The target is an AsnC family transcriptional regulator from Rhodobacterales.

Target sequence: MNKTIAHPAKMDETDRRIIDALQRDGRLSNVELANRVGLSPTPCLRRVRRLEETGAITGYRAELGRAAVGLTLTVFVEITVTRHTRGNADEVEAALANVPGLVACHMVSGNADFLAEMAVADLPAYERVLTNHILTIPAVDNVRSNFALRPVRAAQPLQVAAHHID

Starting minibinder sequence: GRKIATAVYRKDSTREEGIRGVEDLLRRVEEDPEIDNLFVSLEVDAKNPETKRIFFELLRRLEEVFAEFWRNMREREERRR

Co-folded model of the target and the binder:
Amino acid sequence: MNKTIAHPAKMDETDRRIIDALQRDGRLSNVELANRVGLSPTPCLRRVRRLEETGAITGYRAELGRAAVGLTLTVFVEITVTRHTRGNADEVEAALANVPGLVACHMVSGNADFLAEMAVADLPAYERVLTNHILTIPAVDNVRSNFALRPVRAAQPLQVAAHHID
Amino acid sequence: GRKIATAVYRKDSTREEGIRGVEDLLRRVEEDPEIDNLFVSLEVDAKNPETKRIFFELLRRLEEVFAEFWRNMREREERRR
């Protein structure tokens, strides 16, 4: 075995089927889940607990329809850092951690340094977040706002392959 | 097969170019109710107050664009009944 290859949490095909089912319906009872994956309830529960403990399942959340809850505006925000030093990048990353309405943020390759996804109520709400929380960050050089109004398909279940088990 | 209307404002664009871009976007949305996606990209130089001012001016104009877009989407949904 190549010791430089880090394997994610070891999962067999039954584990893969469990996480596939739960990604599609996180409210399945243990009995329903066990039936779907071909297990009795006790071993199914043991596997789910292990998947939670190892971090393969990080949590369960309600999935919201943004329009239904008044978050009608999605903005993809490209942020460029003044001089690409580790200190400047760290400053921006730290400041972005608590920006209201920020759904996700990644450090990215390309001309921008960060790509943030924001879900806000409307344009005035977005303006306030920009003015108060993003454009005030000293190490931010440039911000490019990309407005996407139409909801895109809900997040897909992650495609996870079963791993070899010794 | 989806129709997207796009407007882009870069930080080295003039104010007039920015305003014309958003106004052209509104015209396209008004003229083609089959447009079902908007992609609007506005750039702000964080250290330049003039680009901030222009950006916020463009945001105000975008409200009309979004209103027209949503009107078209509602009308399309009603036709599917």

All structures and outcomes here are computed, and none has been confirmed by experiment.

## R10H

Binder loop residue R10 has no steady target contact. Is binding enhanced by R10H?

Prediction: No, essentially unaltered. H10 hydrogen-bonds to target R144, apparently adding little, and R10 stays.

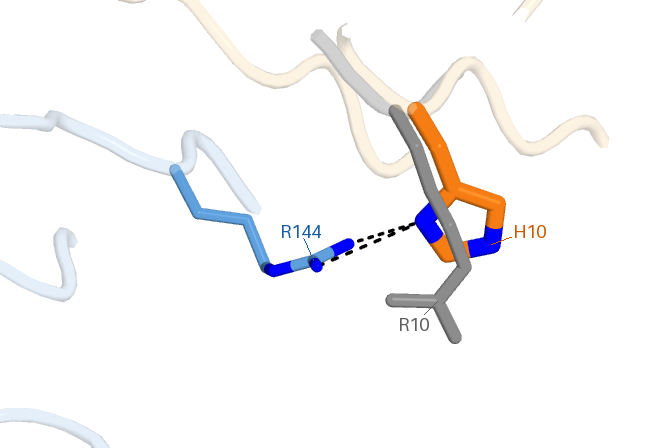
R10H beside target R144, with the old side chain gray, the new one orange and target residues blue. Only one of the repeated predictions is pictured each time, with dashes for its possible hydrogen bonds; the text follows the consensus of the predictions, so the two can differ.

## F69W

F69, in the binder's second helix, only grazes target L149. Would you keep F69W or drop it?

Prediction: Either way; binding doesn't shift. The larger ring rests against L149, but the extra contact brings no clear benefit, so F69 remains.

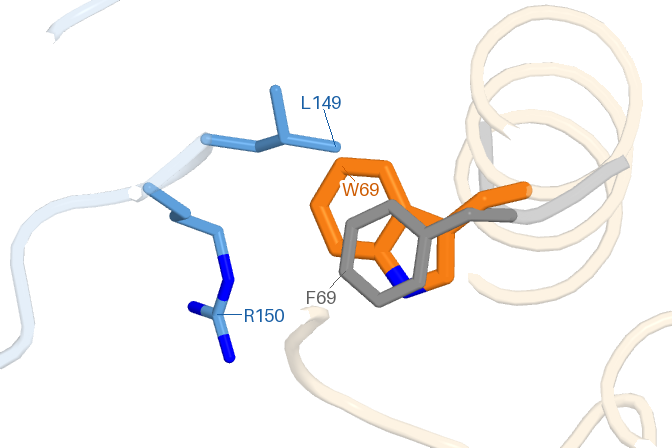
F69W with target L149 and R150.

## L38Y

L38, in the binder's second strand, lies against target L149. If you tried L38Y, what would you anticipate for binding?

Prediction: Essentially no change. Tyrosine also covers L149, suggesting that an aliphatic or aromatic surface serves equally well. L38 is retained.

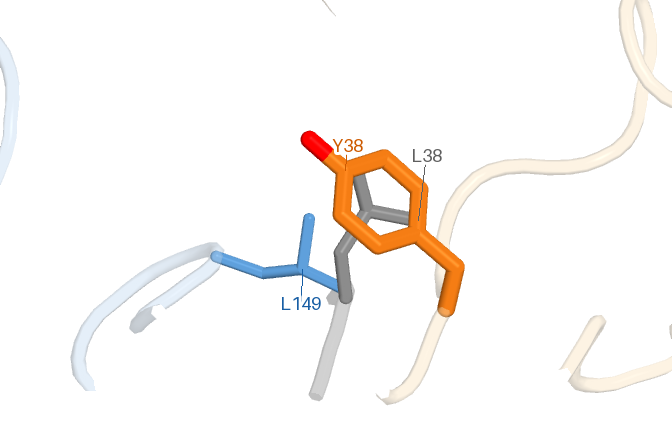
L38Y with target L149.

## F55Q

F55, in the binder's second helix, contacts target L130. Does F55Q bind more tightly or more loosely than the best design so far?

Prediction: Neither; it binds about as well. Glutamine still reaches L130, so a ring seems dispensable here. The substitution is not adopted.

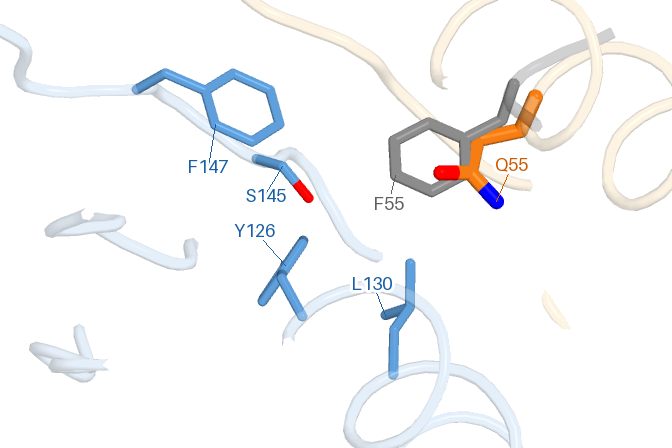
F55Q with target Y126, L130, S145 and F147.

## S13A+W70R

Binder loop residue S13 has no steady target contact, while W70, in the second helix, rests on target L149. Is binding enhanced by S13A+W70R?

Prediction: Yes, enhanced, and this becomes the best design so far. A13 makes no steady contact either, but R70 hydrogen-bonds to the backbone of target T72. Elsewhere, binder F56 gains contact with target L130 and L135, and binder R60 forms a salt bridge with target E127. The helix may be seated better, though neither substitution can be credited alone.

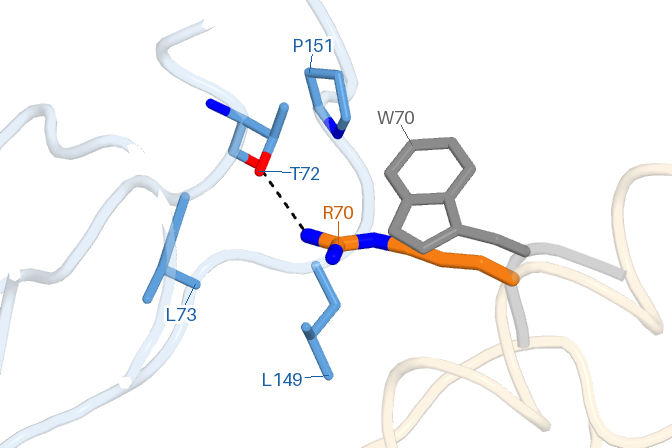
W70R with target T72, L73, L149 and P151.

## V40L

V40, in the binder's second strand, sits against target F147. Would you keep V40L or drop it?

Prediction: Drop it; binding suffers. Leucine still touches F147, so the contacts don't explain the loss. Valine's compact, beta-branched shape may simply suit this strand better.

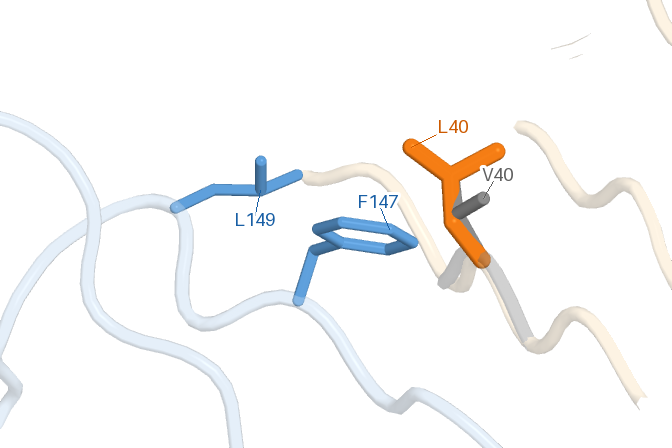
V40L with target F147 and L149.

## L42Y

L42, in the same binder strand, touches target F147 and shares a backbone hydrogen bond with target S145. What would you anticipate from L42Y?

Prediction: A decline in binding, so L42 stays. Tyrosine keeps the backbone bond but loses F147. Binder V44 shifts its packing from target V143 to L135, while binder F56 loses L135 and binder L59 loses F147. The bulky ring probably disturbs the surrounding hydrophobic cluster.

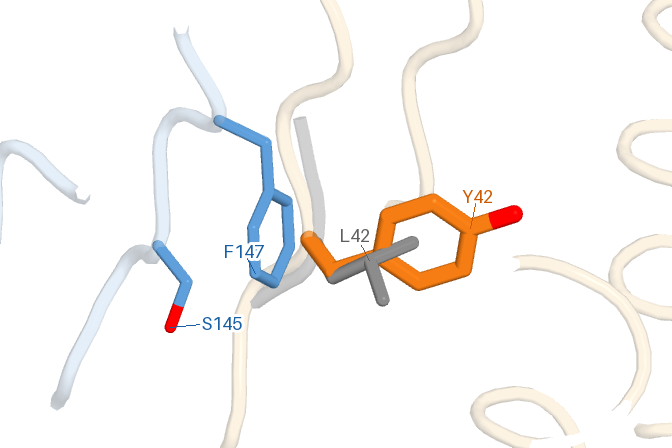
L42Y with target S145 and F147.

## A46Y

Binder loop residue A46 nestles against target V140 and D141, making a backbone hydrogen bond with the latter. Would A46Y bind more tightly or more loosely than the best design so far?

Prediction: Far more loosely, and it is discarded. The variant has no reliable placement on the target, so its contacts cannot be read. A spot that accommodates alanine's methyl group likely lacks room for tyrosine.

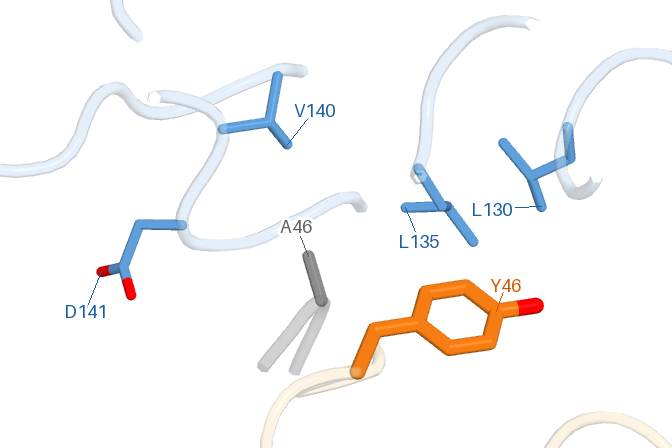
A46Y with target L130, L135, V140 and D141.

## E63R

E63, in the binder's second helix, lies over target L123 and P124. Is binding enhanced by E63R?

Prediction: Yes, enhanced, making this the best design so far. Arginine touches the same residues, so the contacts alone don't account for the gain. Its longer chain may cover them better, or its positive charge may suit a target helix that carries E127.

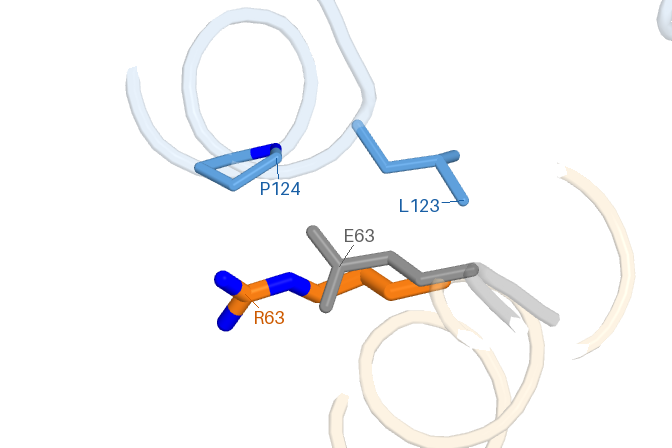
E63R with target L123 and P124.

## S41W

S41, in the binder's second strand, hydrogen-bonds to target N146. Would you keep S41W or drop it?

Prediction: Drop it; binding suffers badly. Tryptophan presses against target R144 and N146, and the hydrogen bond is gone. A small hydroxyl group seems to match these polar neighbors much better than a large ring.

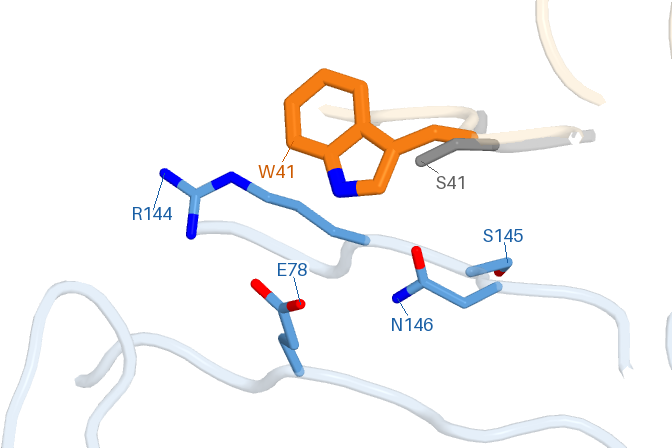
S41W with target E78, R144, S145 and N146.

## R60K

R60, in the binder's second helix, forms a salt bridge with target E127. If you tried R60K, what would you expect for binding?

Prediction: Essentially no change, and R60 is retained. Lysine keeps the positive charge but has no steady target contact, suggesting that this particular salt bridge contributes little.

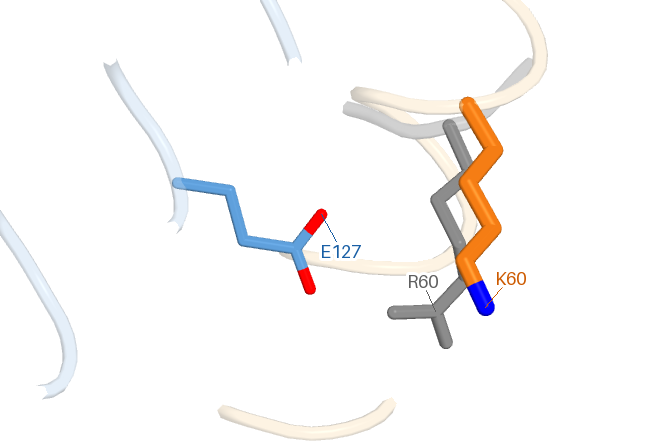
R60K with target E127.

## V40M+E43K

In the binder's second strand, V40 meets target F147 through both packing and a backbone hydrogen bond. E43 lies against target N142 and R144, hydrogen-bonding to the first and forming a salt bridge with the second. Is V40M+E43K a tighter or looser binder than the best design so far?

Prediction: Much looser, so neither substitution is kept. M40 still touches F147 but loses the backbone bond. K43 stays against N142 and R144, yet gives up its polar bonds and puts a positive charge beside the arginine. Either change could be responsible.

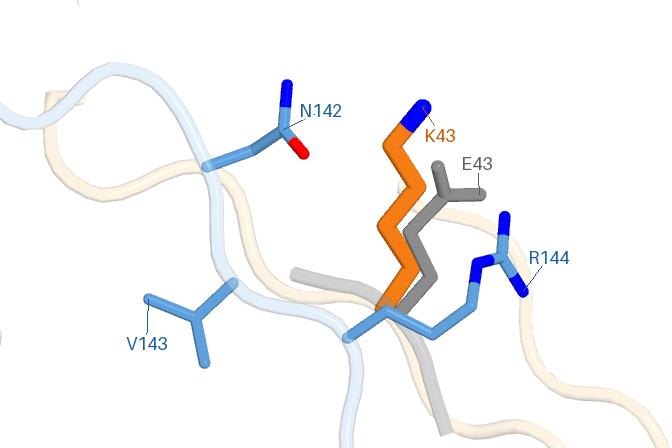
E43K with target N142, V143 and R144.

## R63A

Binder R63 covers target L123 and P124. Is binding enhanced by R63A?

Prediction: No, diminished, so R63 stays. Alanine loses P124 and hardly reaches L123. Together with the glutamate comparison, this suggests that length matters here, with positive charge possibly helping too.

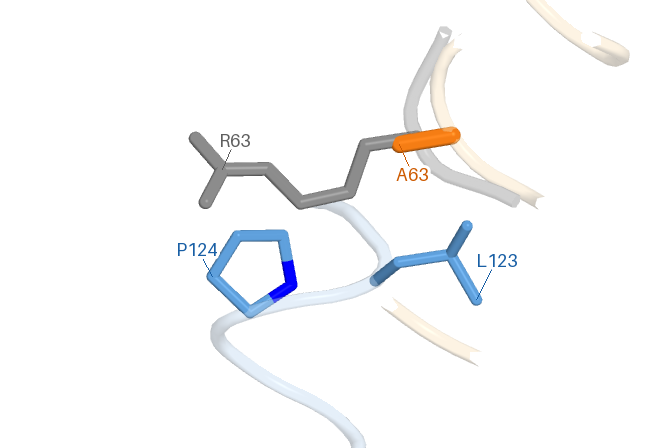
R63A with target L123 and P124.

## V44R

V44, in the binder's second strand, rests on target V143 and shares a backbone hydrogen bond with it. Would you keep V44R or drop it?

Prediction: Drop it; binding weakens. The backbone bond survives, but the side chain leaves V143 for target L135. Binder D45 is no longer close to the like-charged target D141, yet any relief is insufficient. A long, charged residue probably fits poorly among these hydrophobic neighbors.

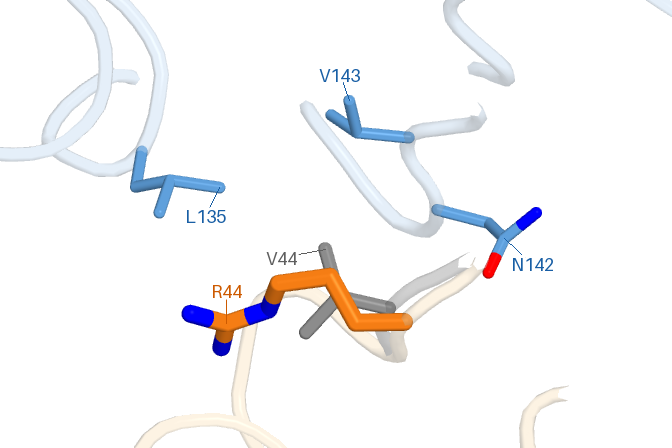
V44R with target L135, N142 and V143.

## E43K+F56Y

Binder E43 hydrogen-bonds to target N142 and pairs with the charge of target R144. F56, in the binder's second helix, contacts target E127, L130 and L135. What would you anticipate from E43K+F56Y?

Prediction: A steep decline in binding, and both are set aside. K43 again trades its polar bonds for a like charge near R144. Y56 keeps E127 and hydrogen-bonds to target T131, but loses both leucines. E43K appears in two sharply weaker variants, making charge reversal the likely cause, although it is never tested alone.

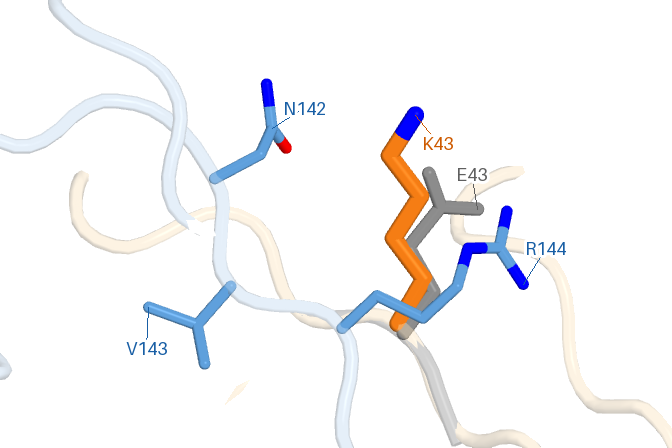
E43K with target N142, V143 and R144.

## Y9W

Y9, in the binder's first strand, has no steady target contact. Does Y9W bind more tightly or more loosely than the best design so far?

Prediction: More tightly, and it takes over as the best design so far. Tryptophan only brushes target R144, which hardly explains the gain. An indirect effect on the binder's own sheet is possible.

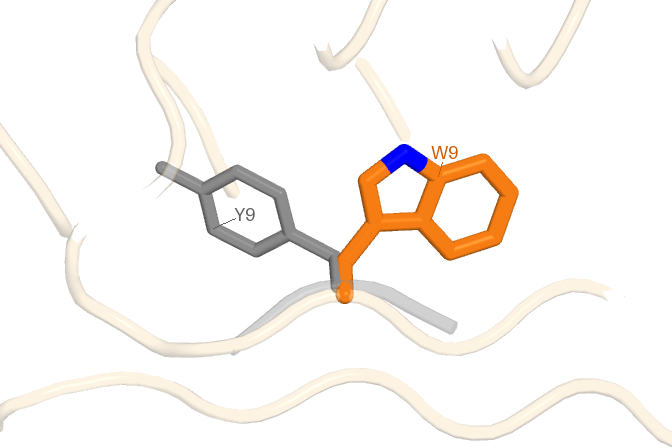
Y9W, with no target residue near enough to show.

## K11P

Binder loop residue K11 lightly touches target N142. Is binding enhanced by K11P?

Prediction: No, diminished, and K11 remains. Proline has no steady target contact. Since the lost contact is so faint, proline's restriction of the loop backbone may matter more.

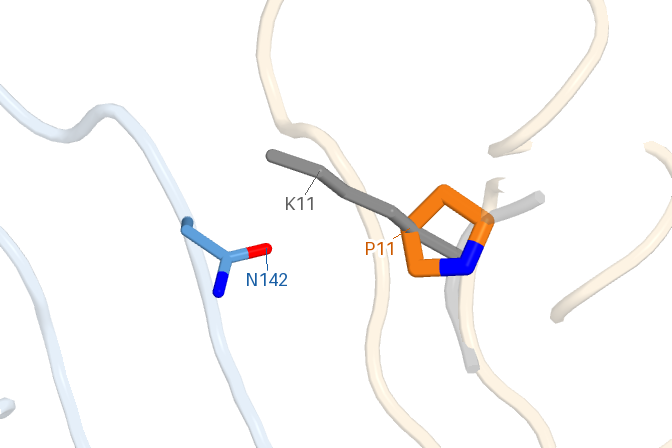
K11P with target N142.

## E23R+L26Q

E23 and L26, in the binder's first helix, make no steady target contact. Would you keep E23R+L26Q or drop it?

Prediction: Either way; binding doesn't shift, and the pair is not carried forward. Neither new residue engages the target. Binder D36 comes to rest against target R150, without evident benefit.

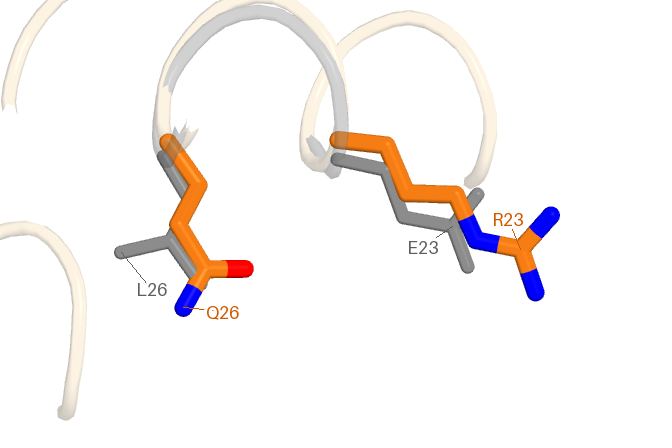
E23R+L26Q, with no target residue near enough to show.

## What this target wants

The best design overall carries Y9W+S13A+E63R+W70R. It is predicted to bind far better than the starting design, with a confidently modelled interface.

Final sequence: GRKIATAVWRKDATREEGIRGVEDLLRRVEEDPEIDNLFVSLEVDAKNPETKRIFFELLRRLREVFAEFRRNMREREERRR

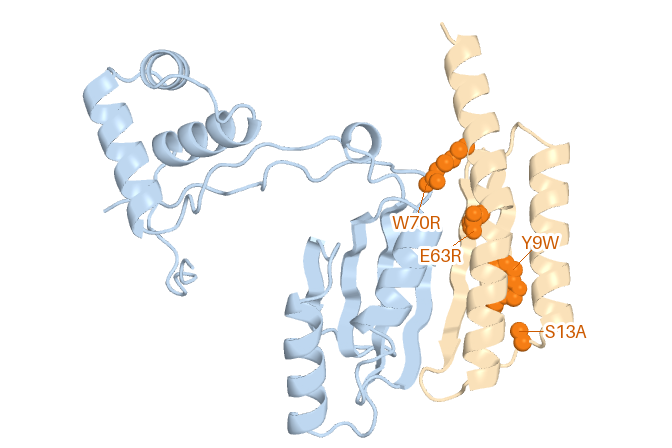
The final complex, with the target pale blue, the binder pale orange and side chains that differ from the start as orange spheres.

The predictions favor a binder strand that pairs with the target's, through backbone hydrogen bonds from binder V40, L42, V44 and A46 to target F147, S145, V143 and D141, respectively. Along it, they prefer modest hydrophobic side chains at 40, 42 and 44, and a tiny one at 46. Between these, a small hydrogen-bonding residue at 41 and an acidic one at 43 suit target N146, R144 and N142.

The binder's second helix supplies further hydrophobic cover, with F56 on target L130 and L135, L59 on F147, and F66 on L73, L123, F147 and L149. Arginine is favored at 63, over target L123 and P124. R70, which reaches the backbone of target T72, is supported only alongside S13A, and tryptophan at 9 helps for unclear reasons. Binder positions 10, 23, 26, 38, 55, 60 and 69 tolerate the substitutions tried.

The predictions argue against larger side chains at binder positions 40, 41, 42 and 46, arginine at 44, alanine at 63, proline at 11 and, most likely, a positive charge at 43 facing target R144.